The target is the translation initiation factor 5A-like N-terminal domain-containing protein from Nosematidae, and the binder is a 92-residue minibinder.

Target sequence: MENFCVFHEESIDRKDIKPGHYIKIDENKYTKVESTGSCKTGKHGSAKTLVSCKDISTGNNRDLVLTSSDKATVVKMAKFSAKLIDFDGTAVSLQDVNGNFVQLDVEKAMDDEDKKKIREVMESNQGVEEFDFVCKALPGYLKLDLIKPSKD

Starting design of the binder: MKLLKEELGEDYQYLEYESDEGEKITVVVDEFNETGGIIFARIRIEIDGDESTKNVLVYVNASKIKNPYDKFYNLKDVVEKMIKHILKKRKQ

Computed backbone of the complex, before any changes:
């Protein structure tokens, strides 16, 4: 697994934008490409690339319109799996398979449903279940998605 | 666990601890880097002379580090949690 601490940005032509790309729209602000299309404004207008996106931080839809001279800055989202090693009520501490440690504020990094699940399991001494997470990172963005381990 | 020594430099932090069982723990934190409000550092830990080197970072929200925009980063809270975890695993 590659070290998630390094973010690589690449400048690409508008025509090379594909669903799944993460496009930088401002410092520490990214959108995920959902679909692309083209249009021509008016009978004699030049072709434009329409990019339908979702804002990574808010989940809101965002449309970009790019012309032939425009380029997009694309970044690869860092993704890695990690196990829960500590939860102190406000932050989770995780360790991945390479021994890297991650500490995150749960209020900013996790959905309310996942927070509830962690608290419920930590209050119960019934199972020997370990929490696994997928960590997703871009500059200015860090999110944890809980992977539910199989019970029984 | 008892903190015995702390040295905080411009791009360097050194810590010494003693565990409840008397183990001697030394920590070097260096190679600080901040990108997008996420702080990364190399953390090297020795316990009774046995090196445990980690490529970590992690303090993922710079607002959680006291004075994160000064030239000095203090990762003591993160380090202490790492040490506790390592010591727990050594007893298992």

Every structure and every outcome below was computed from models and interface scores; nothing was measured at the bench.

## Candidate 1: Asn55Tyr and Lys81His

What happens if the binder's Asn55, on a strand, becomes tyrosine while Lys81, on the helix, becomes histidine? In the starting design, Asn55 has no lasting contact with the target. Lys81 forms a salt bridge with the target's Asp88.

The modelled interaction gets weaker, so the starting design remains the working design. The model finds no placement of this candidate that it trusts, so no new contacts can be read. One likely factor is charge: histidine is mostly neutral near physiological pH and would answer Asp88 less well than lysine does. Asn55Tyr changed at the same time, though, and may share the blame.

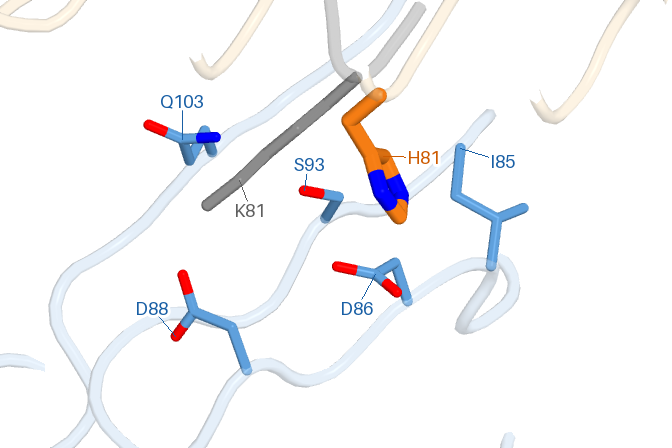
Lys81His, with the old side chain in gray, the new one in orange and target residues including Asp86 and Asp88 in blue; the candidate is laid onto the earlier design's pose. In every panel, a dashed line is a polar contact in that particular model; the text counts only contacts that most of the models share.

## Candidate 2: Val58Ile and Met82Leu

Can two mutations that swap one greasy side chain for another improve the fit? Val58, on the strand, makes only slight contact with the target's Phe101. Met82, on the helix, rests against the same phenylalanine.

This pair is expected to reduce affinity, and the working design stays as it was. Again the model has no trusted placement for the binder. Both new residues are as greasy as the old ones, so simple chemistry does not explain the loss, and nothing here separates one mutation from the other.

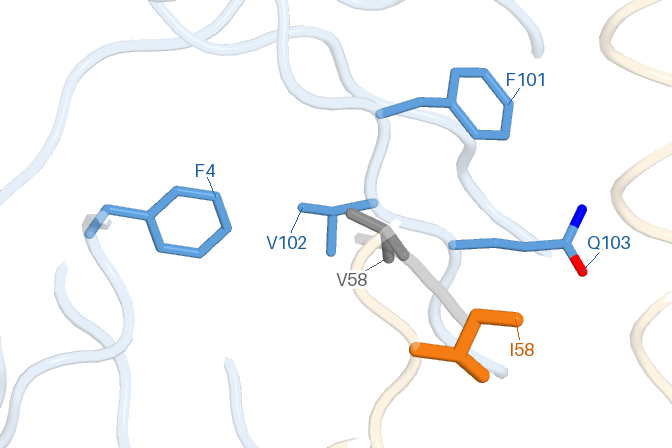
Val58Ile, shown near the target's Phe101, Val102 and Gln103.

## Candidate 3: Val78Ala and Met82Phe

What if the helix gets smaller at one position and larger at another? Val78 makes slight contact with the target's Gln103, and Met82 rests against Phe101.

The modelled interaction gets stronger, and both mutations carry forward into the working design. Ala78 now sits firmly against Gln103, while Phe82 reaches Ile85, Phe101 and Val102. The whole binder also shifts on the target. Asn55 gains a hydrogen bond to Asn100 and backbone pairing with Phe101, and Leu57 meets Phe4, while Val56 lets go of Asn100 and Phe101. The broad ring of Phe82 probably suits this greasy patch, but the two mutations arrived together, so neither can claim the gain.

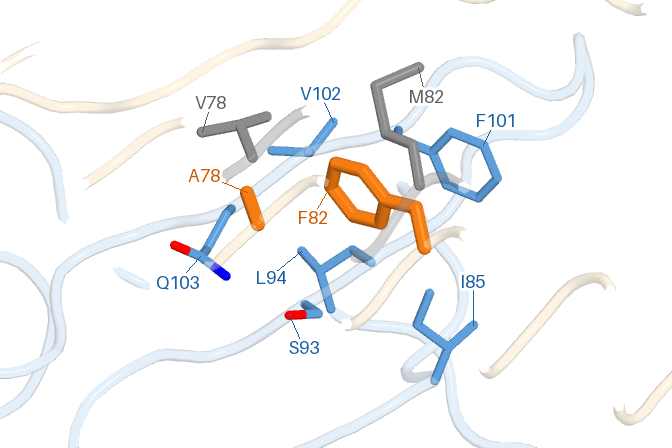
Met82Phe and Val78Ala, shown with the target's Ile85, Phe101, Val102 and Gln103.

## Candidate 4: Phe82Tyr

Does the ring at position 82 tolerate a hydroxyl group? Phe82 touches the target's Ile85, Phe101 and Val102, all greasy, and tyrosine differs from it only by that polar group.

The change is predicted to weaken binding, so Phe82 stays. Tyr82 keeps Phe101 but loses Ile85 and Val102. Nearby, the binder's Lys54 and Ile86 also lose their contacts with Phe101. Since this is a single mutation, the effect belongs to it, and a polar group placed among greasy neighbours is a plausible reason.

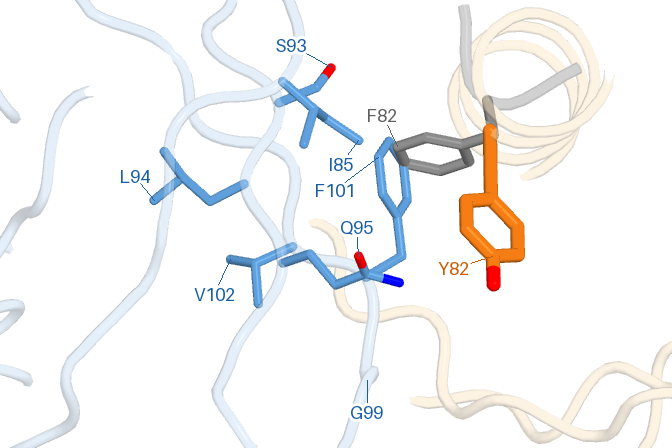
Phe82Tyr, shown with the target's Ile85, Phe101 and Val102.

## Candidate 5: Leu57Ile and Ala78Leu

Would a differently branched side chain at 57 and a larger one at 78 hold the target better? Leu57 touches Phe4, Cys5 and Val102, and its backbone pairs with Phe101 and Gln103. Ala78 sits against Gln103.

The modelled interaction gets weaker, and neither mutation is kept. The binder shifts again: Ile57 is left with a faint contact to Phe101, while Leu78 still meets Gln103. Asn55 loses its hydrogen bond to Asn100 and its backbone pairing with Phe101, and Tyr59 loses Leu142. Much of the strand's grip goes with the shift, but the model does not show which mutation set it off.

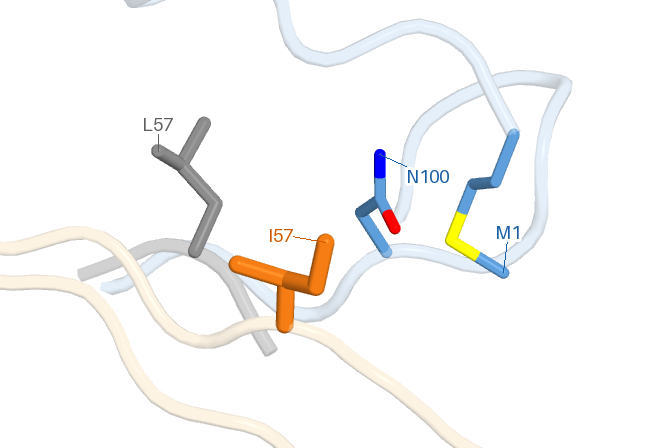
Leu57Ile, shown near the target's Met1 and Asn100, with the old binder laid onto the new pose.

## Candidate 6: His85Phe

Is a fully greasy ring better than histidine at position 85? His85, on the helix, touches the target's Ile85.

The prediction barely moves, and the working design keeps His85. Phe85 still meets Ile85 and adds a contact with Gln95, yet that extra contact brings no visible benefit. Either flat ring seems able to sit against Ile85.

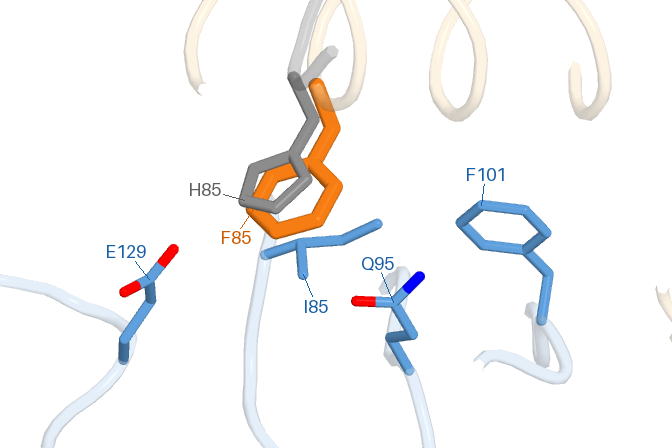
His85Phe, shown with the target's Ile85, Gln95 and Phe101.

## Candidate 7: Ala62Pro and Phe82Val

What if a loop residue becomes proline while the large ring at 82 shrinks to valine? Ala62 has no steady contact with the target. Phe82 covers Ile85, Phe101 and Val102.

This candidate is expected to enhance affinity, and it becomes the working design with both mutations. Pro62 now touches Gly140, while Val82 keeps only Phe101. Tyr59 gains Val102, Leu104 and backbone pairing with Asp105, and Ile86 loses Phe101. The better-anchored strand around Tyr59 may account for the gain, though the pair alone cannot show which mutation brings it about.

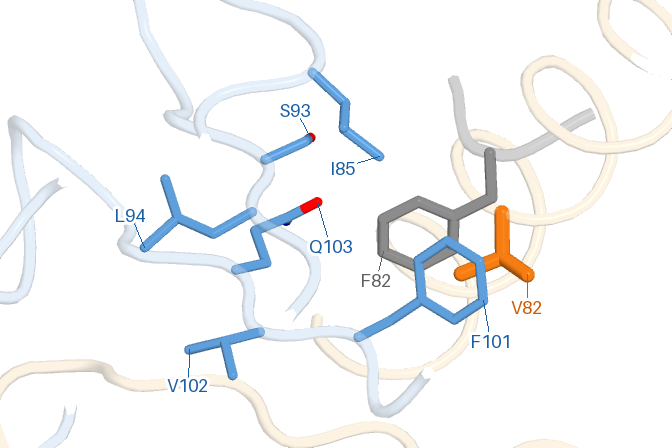
Phe82Val, shown with the target's Ile85, Phe101, Val102 and Gln103.

## Candidate 8: Gly36Ser and His85Arg

Can a loop glycine accept a small side chain while position 85 takes on a positive charge? Gly36 pairs backbone to backbone with the target's Gly140. His85 now touches both Ile85 and Phe101.

The modelled interaction becomes much weaker, and both mutations are dropped. No trusted placement remains, so the new side chains have no contacts to report. Arginine would bring a charge to a spot lined by greasy Ile85 and Phe101, which may be part of the trouble, but the serine could matter just as much.

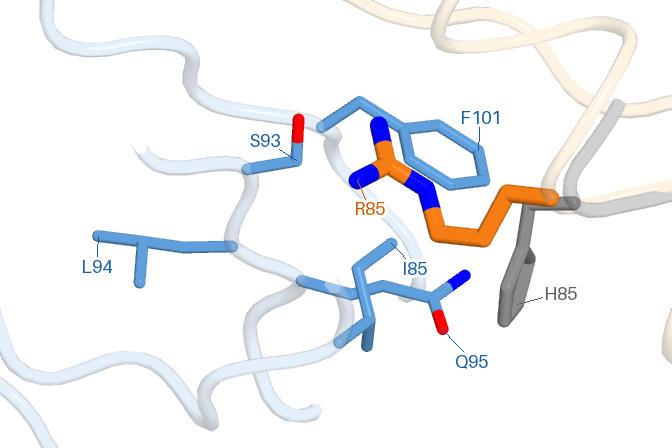
His85Arg, shown with the target's Ile85, Gln95 and Phe101, the candidate laid onto the earlier design's pose.

## Candidate 9: Val82Phe

With Pro62 in place, what does returning position 82 to phenylalanine do? Val82 touches only Phe101.

The modelled interaction gets weaker, so Val82 stays. Phe82 reaches Ile85 as well as Phe101. Lys54 gains a side-chain hydrogen bond to the backbone of Asn98 and a contact with Gly99, and the backbone of Asn55 bonds to Asn100. Against that, Tyr59 loses its backbone pairing with Asp105 and its contact with Ala137, and Asp77 loses a hydrogen bond to Gln103. Those losses may outweigh the gains. Because only position 82 changes, valine is the favoured residue here; what Pro62 contributes by itself remains untested.

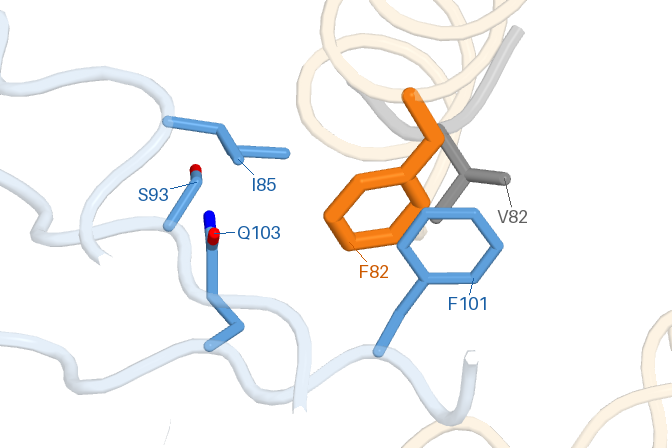
Val82Phe, shown with the target's Ile85, Phe101 and Gln103.

## Candidate 10: His85Phe

Does phenylalanine at 85 fare differently now that its surroundings have changed? In the current working design, His85 touches Ile85 and Phe101.

Predicted affinity is essentially unchanged, and His85 is retained. Phe85 keeps both contacts and again adds Gln95. As before, the two rings look interchangeable.

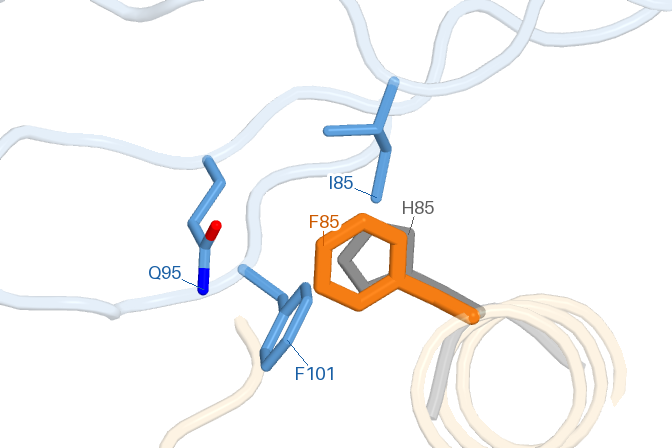
His85Phe, shown with the target's Ile85, Gln95 and Phe101.

## Candidate 11: Leu57Tyr and His85Phe

Can position 57 hold an aromatic side chain if Phe85 comes along? Leu57 touches Phe4, Cys5 and Val102 and pairs through its backbone with Phe101 and Gln103. His85 touches Ile85 and Phe101.

The model sees no real difference, and the working design is left alone. Tyr57 keeps Phe4 and the backbone pairing, trading Cys5 and Val102 for Asn100. Phe85 again touches Ile85, Gln95 and Phe101. Since His85Phe is neutral by itself in this same design, Leu57Tyr appears to cost little, perhaps because its ring can still rest against Phe4.

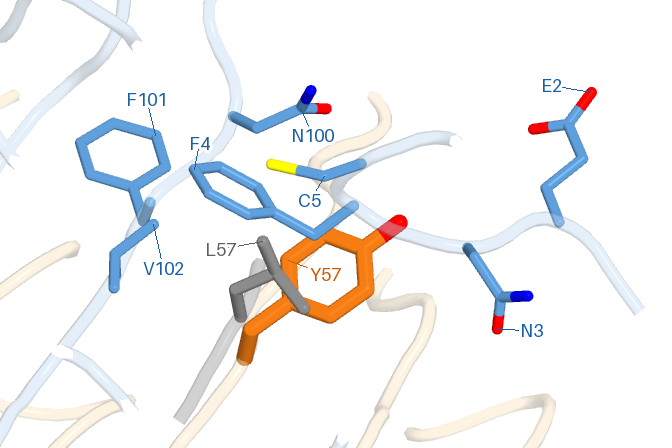
Leu57Tyr, shown with the target's Phe4, Cys5, Asn100 and Val102.

## Candidate 12: Leu57Trp and Val58Tyr

How much bulk can the strand carry at two neighbouring positions? Leu57 has the greasy contacts and backbone pairing just described, and Val58 sits against Gln103.

This pair is expected to reduce affinity sharply, and the working design does not change. Trp57 keeps only Cys5, so its backbone pairing is gone. Tyr58 still meets Gln103, and Lys81 gains a salt bridge with Asp86. Meanwhile Asn55 loses Asn100, and Tyr59 loses Ala137 and its pairing with Asp105. Excess size is the likely problem, though it could lie at either position.

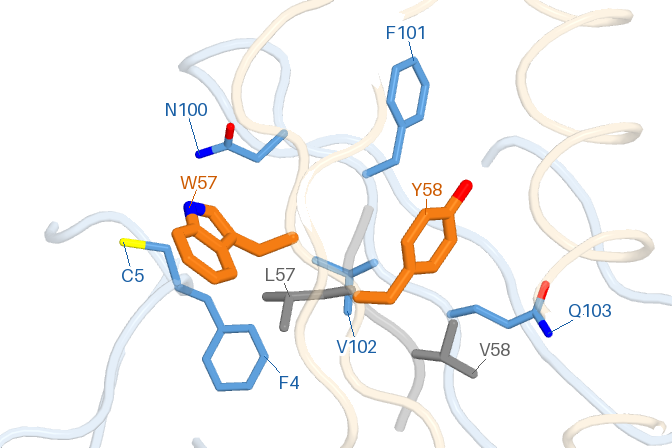
Leu57Trp and Val58Tyr, shown with the target's Phe4, Cys5, Phe101 and Gln103.

## Candidate 13: Tyr59Asp and Ala78Glu

What do two acidic side chains do to this surface? Tyr59 touches Phe80, Val102, Leu104, Ala137 and Leu142, and its backbone pairs with Gln103 and Asp105. Ala78 sits against Gln103.

The modelled interaction is far weaker, and neither mutation is kept. The model no longer places the binder with any confidence. A charged aspartate is poorly suited to the greasy surroundings of position 59, which is a likely reason, but Ala78Glu may also contribute.

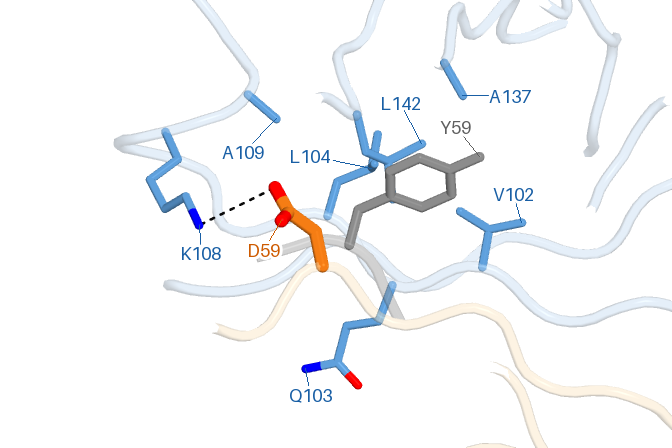
Tyr59Asp, shown with the target's Val102, Leu104, Ala137 and Leu142.

## Candidate 14: Tyr59Phe

Does position 59 need its hydroxyl group? Tyr59 lies among the five greasy target residues just named, with backbone pairing to Gln103 and Asp105.

Removing the hydroxyl is expected to enhance affinity, and Phe59 joins the working design. Every listed contact survives unchanged, so the contacts themselves do not explain the gain. A plausible reading is that a purely greasy ring is more at home here than one carrying a polar group.

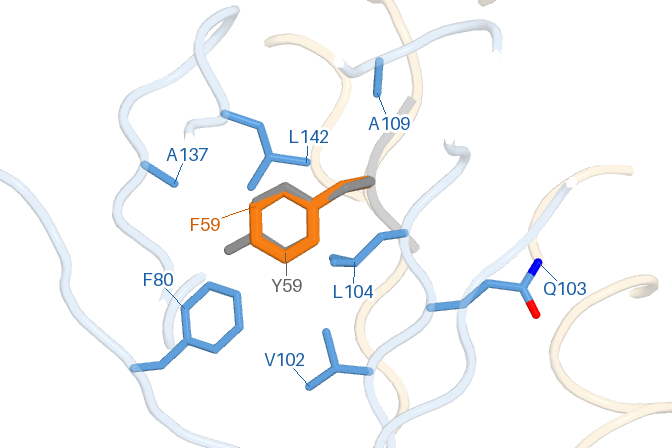
Tyr59Phe, shown with the target's Phe80, Val102, Leu104, Ala137 and Leu142.

## Candidate 15: Val58Tyr and Lys81Trp

Can large aromatic side chains replace both Val58 and Lys81? Val58 makes slight contact with Gln103, and Lys81 holds its salt bridge with Asp88.

Predicted binding drops heavily, and both original residues stay. With no dependable placement, there are no new contacts to describe. Tryptophan carries no charge to answer Asp88, which probably hurts, but Val58Tyr may be equally responsible.

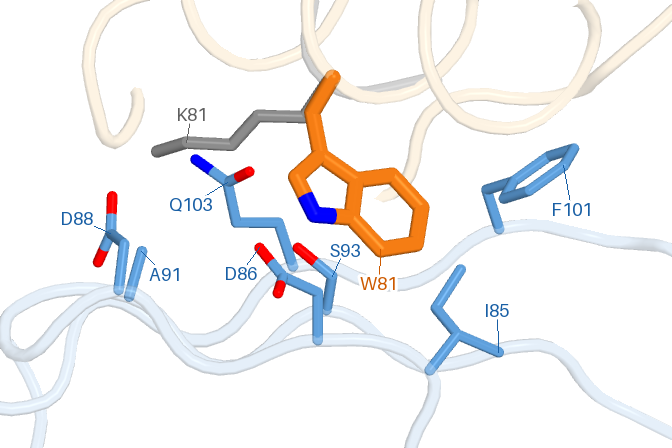
Lys81Trp, shown with the target's Ile85, Asp86, Asp88 and Phe101, the candidate laid onto the earlier design's pose.

## Candidate 16: Val82Phe

Now that position 59 is phenylalanine, does position 82 welcome one too? Val82 still touches only Phe101.

The modelled interaction gets weaker, and Val82 remains. Phe82 spreads over Ile85, Phe101 and Val102. Lys54 again bonds to the backbone of Asn98 and touches Gly99, and the backbone of Asn55 bonds to Asn100. But Asp77 loses its hydrogen bond to Gln103, and His85 loses Phe101. As before, the larger side chain gains contacts of its own while disturbing others nearby, which may be why it falls short.

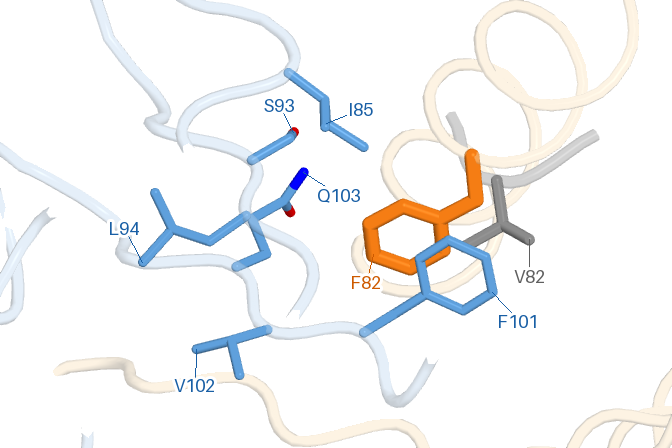
Val82Phe, shown with the target's Ile85, Phe101, Val102 and Gln103.

## What this target wants from a binder

The overall best is the working design left by Tyr59Phe. It differs from the start by Tyr59Phe, Ala62Pro, Val78Ala and Met82Val, and its predicted interaction is far stronger.

Final design of the binder: MKLLKEELGEDYQYLEYESDEGEKITVVVDEFNETGGIIFARIRIEIDGDESTKNVLVFVNPSKIKNPYDKFYNLKDAVEKVIKHILKKRKQ

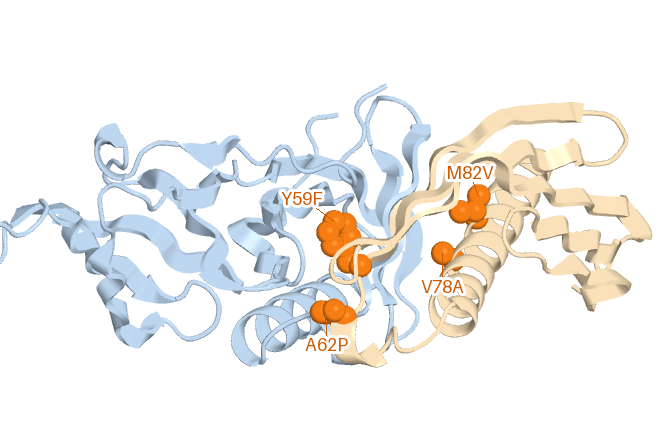
The whole final complex, with the target in pale blue, the binder in pale orange and the side chains that differ from the start as orange spheres.

The predictions favor a binder strand whose backbone pairs with the target's stretch from Phe101 to Asp105, through Asn55, Leu57 and Phe59. Position 59 wants a greasy aromatic side chain: phenylalanine beats tyrosine, and aspartate appears in a large loss. At 57, leucine serves well and tyrosine seems tolerated, while isoleucine and tryptophan appear only in losing pairs. Valine is the safe choice at 58, since isoleucine and tyrosine both appear in pairs that lose, though neither was tried alone.

On the helix, position 82 faces Phe101 and favors compact, greasy valine. Phenylalanine there loses to it in two versions of the design, and tyrosine loses to phenylalanine. Position 81 is best left as lysine, whose positive charge meets Asp88; both replacements come in losing pairs. Small alanine suits 78, next to Gln103, while leucine and glutamate there belong to losing pairs. Position 85 takes histidine or phenylalanine equally well, but arginine is a risk.

In the loops, Gly36 is worth keeping for its backbone pairing with Gly140, although serine was tried only alongside arginine at 85. Pro62 touches Gly140 too, but its own share of the gain is unknown.

The main things to avoid are charge or needless polarity against the greasy patches and excess bulk on the strand. It also pays not to judge a mutation by its own new contacts alone: Phe82 touches more of the target than Val82, yet the predictions favor valine.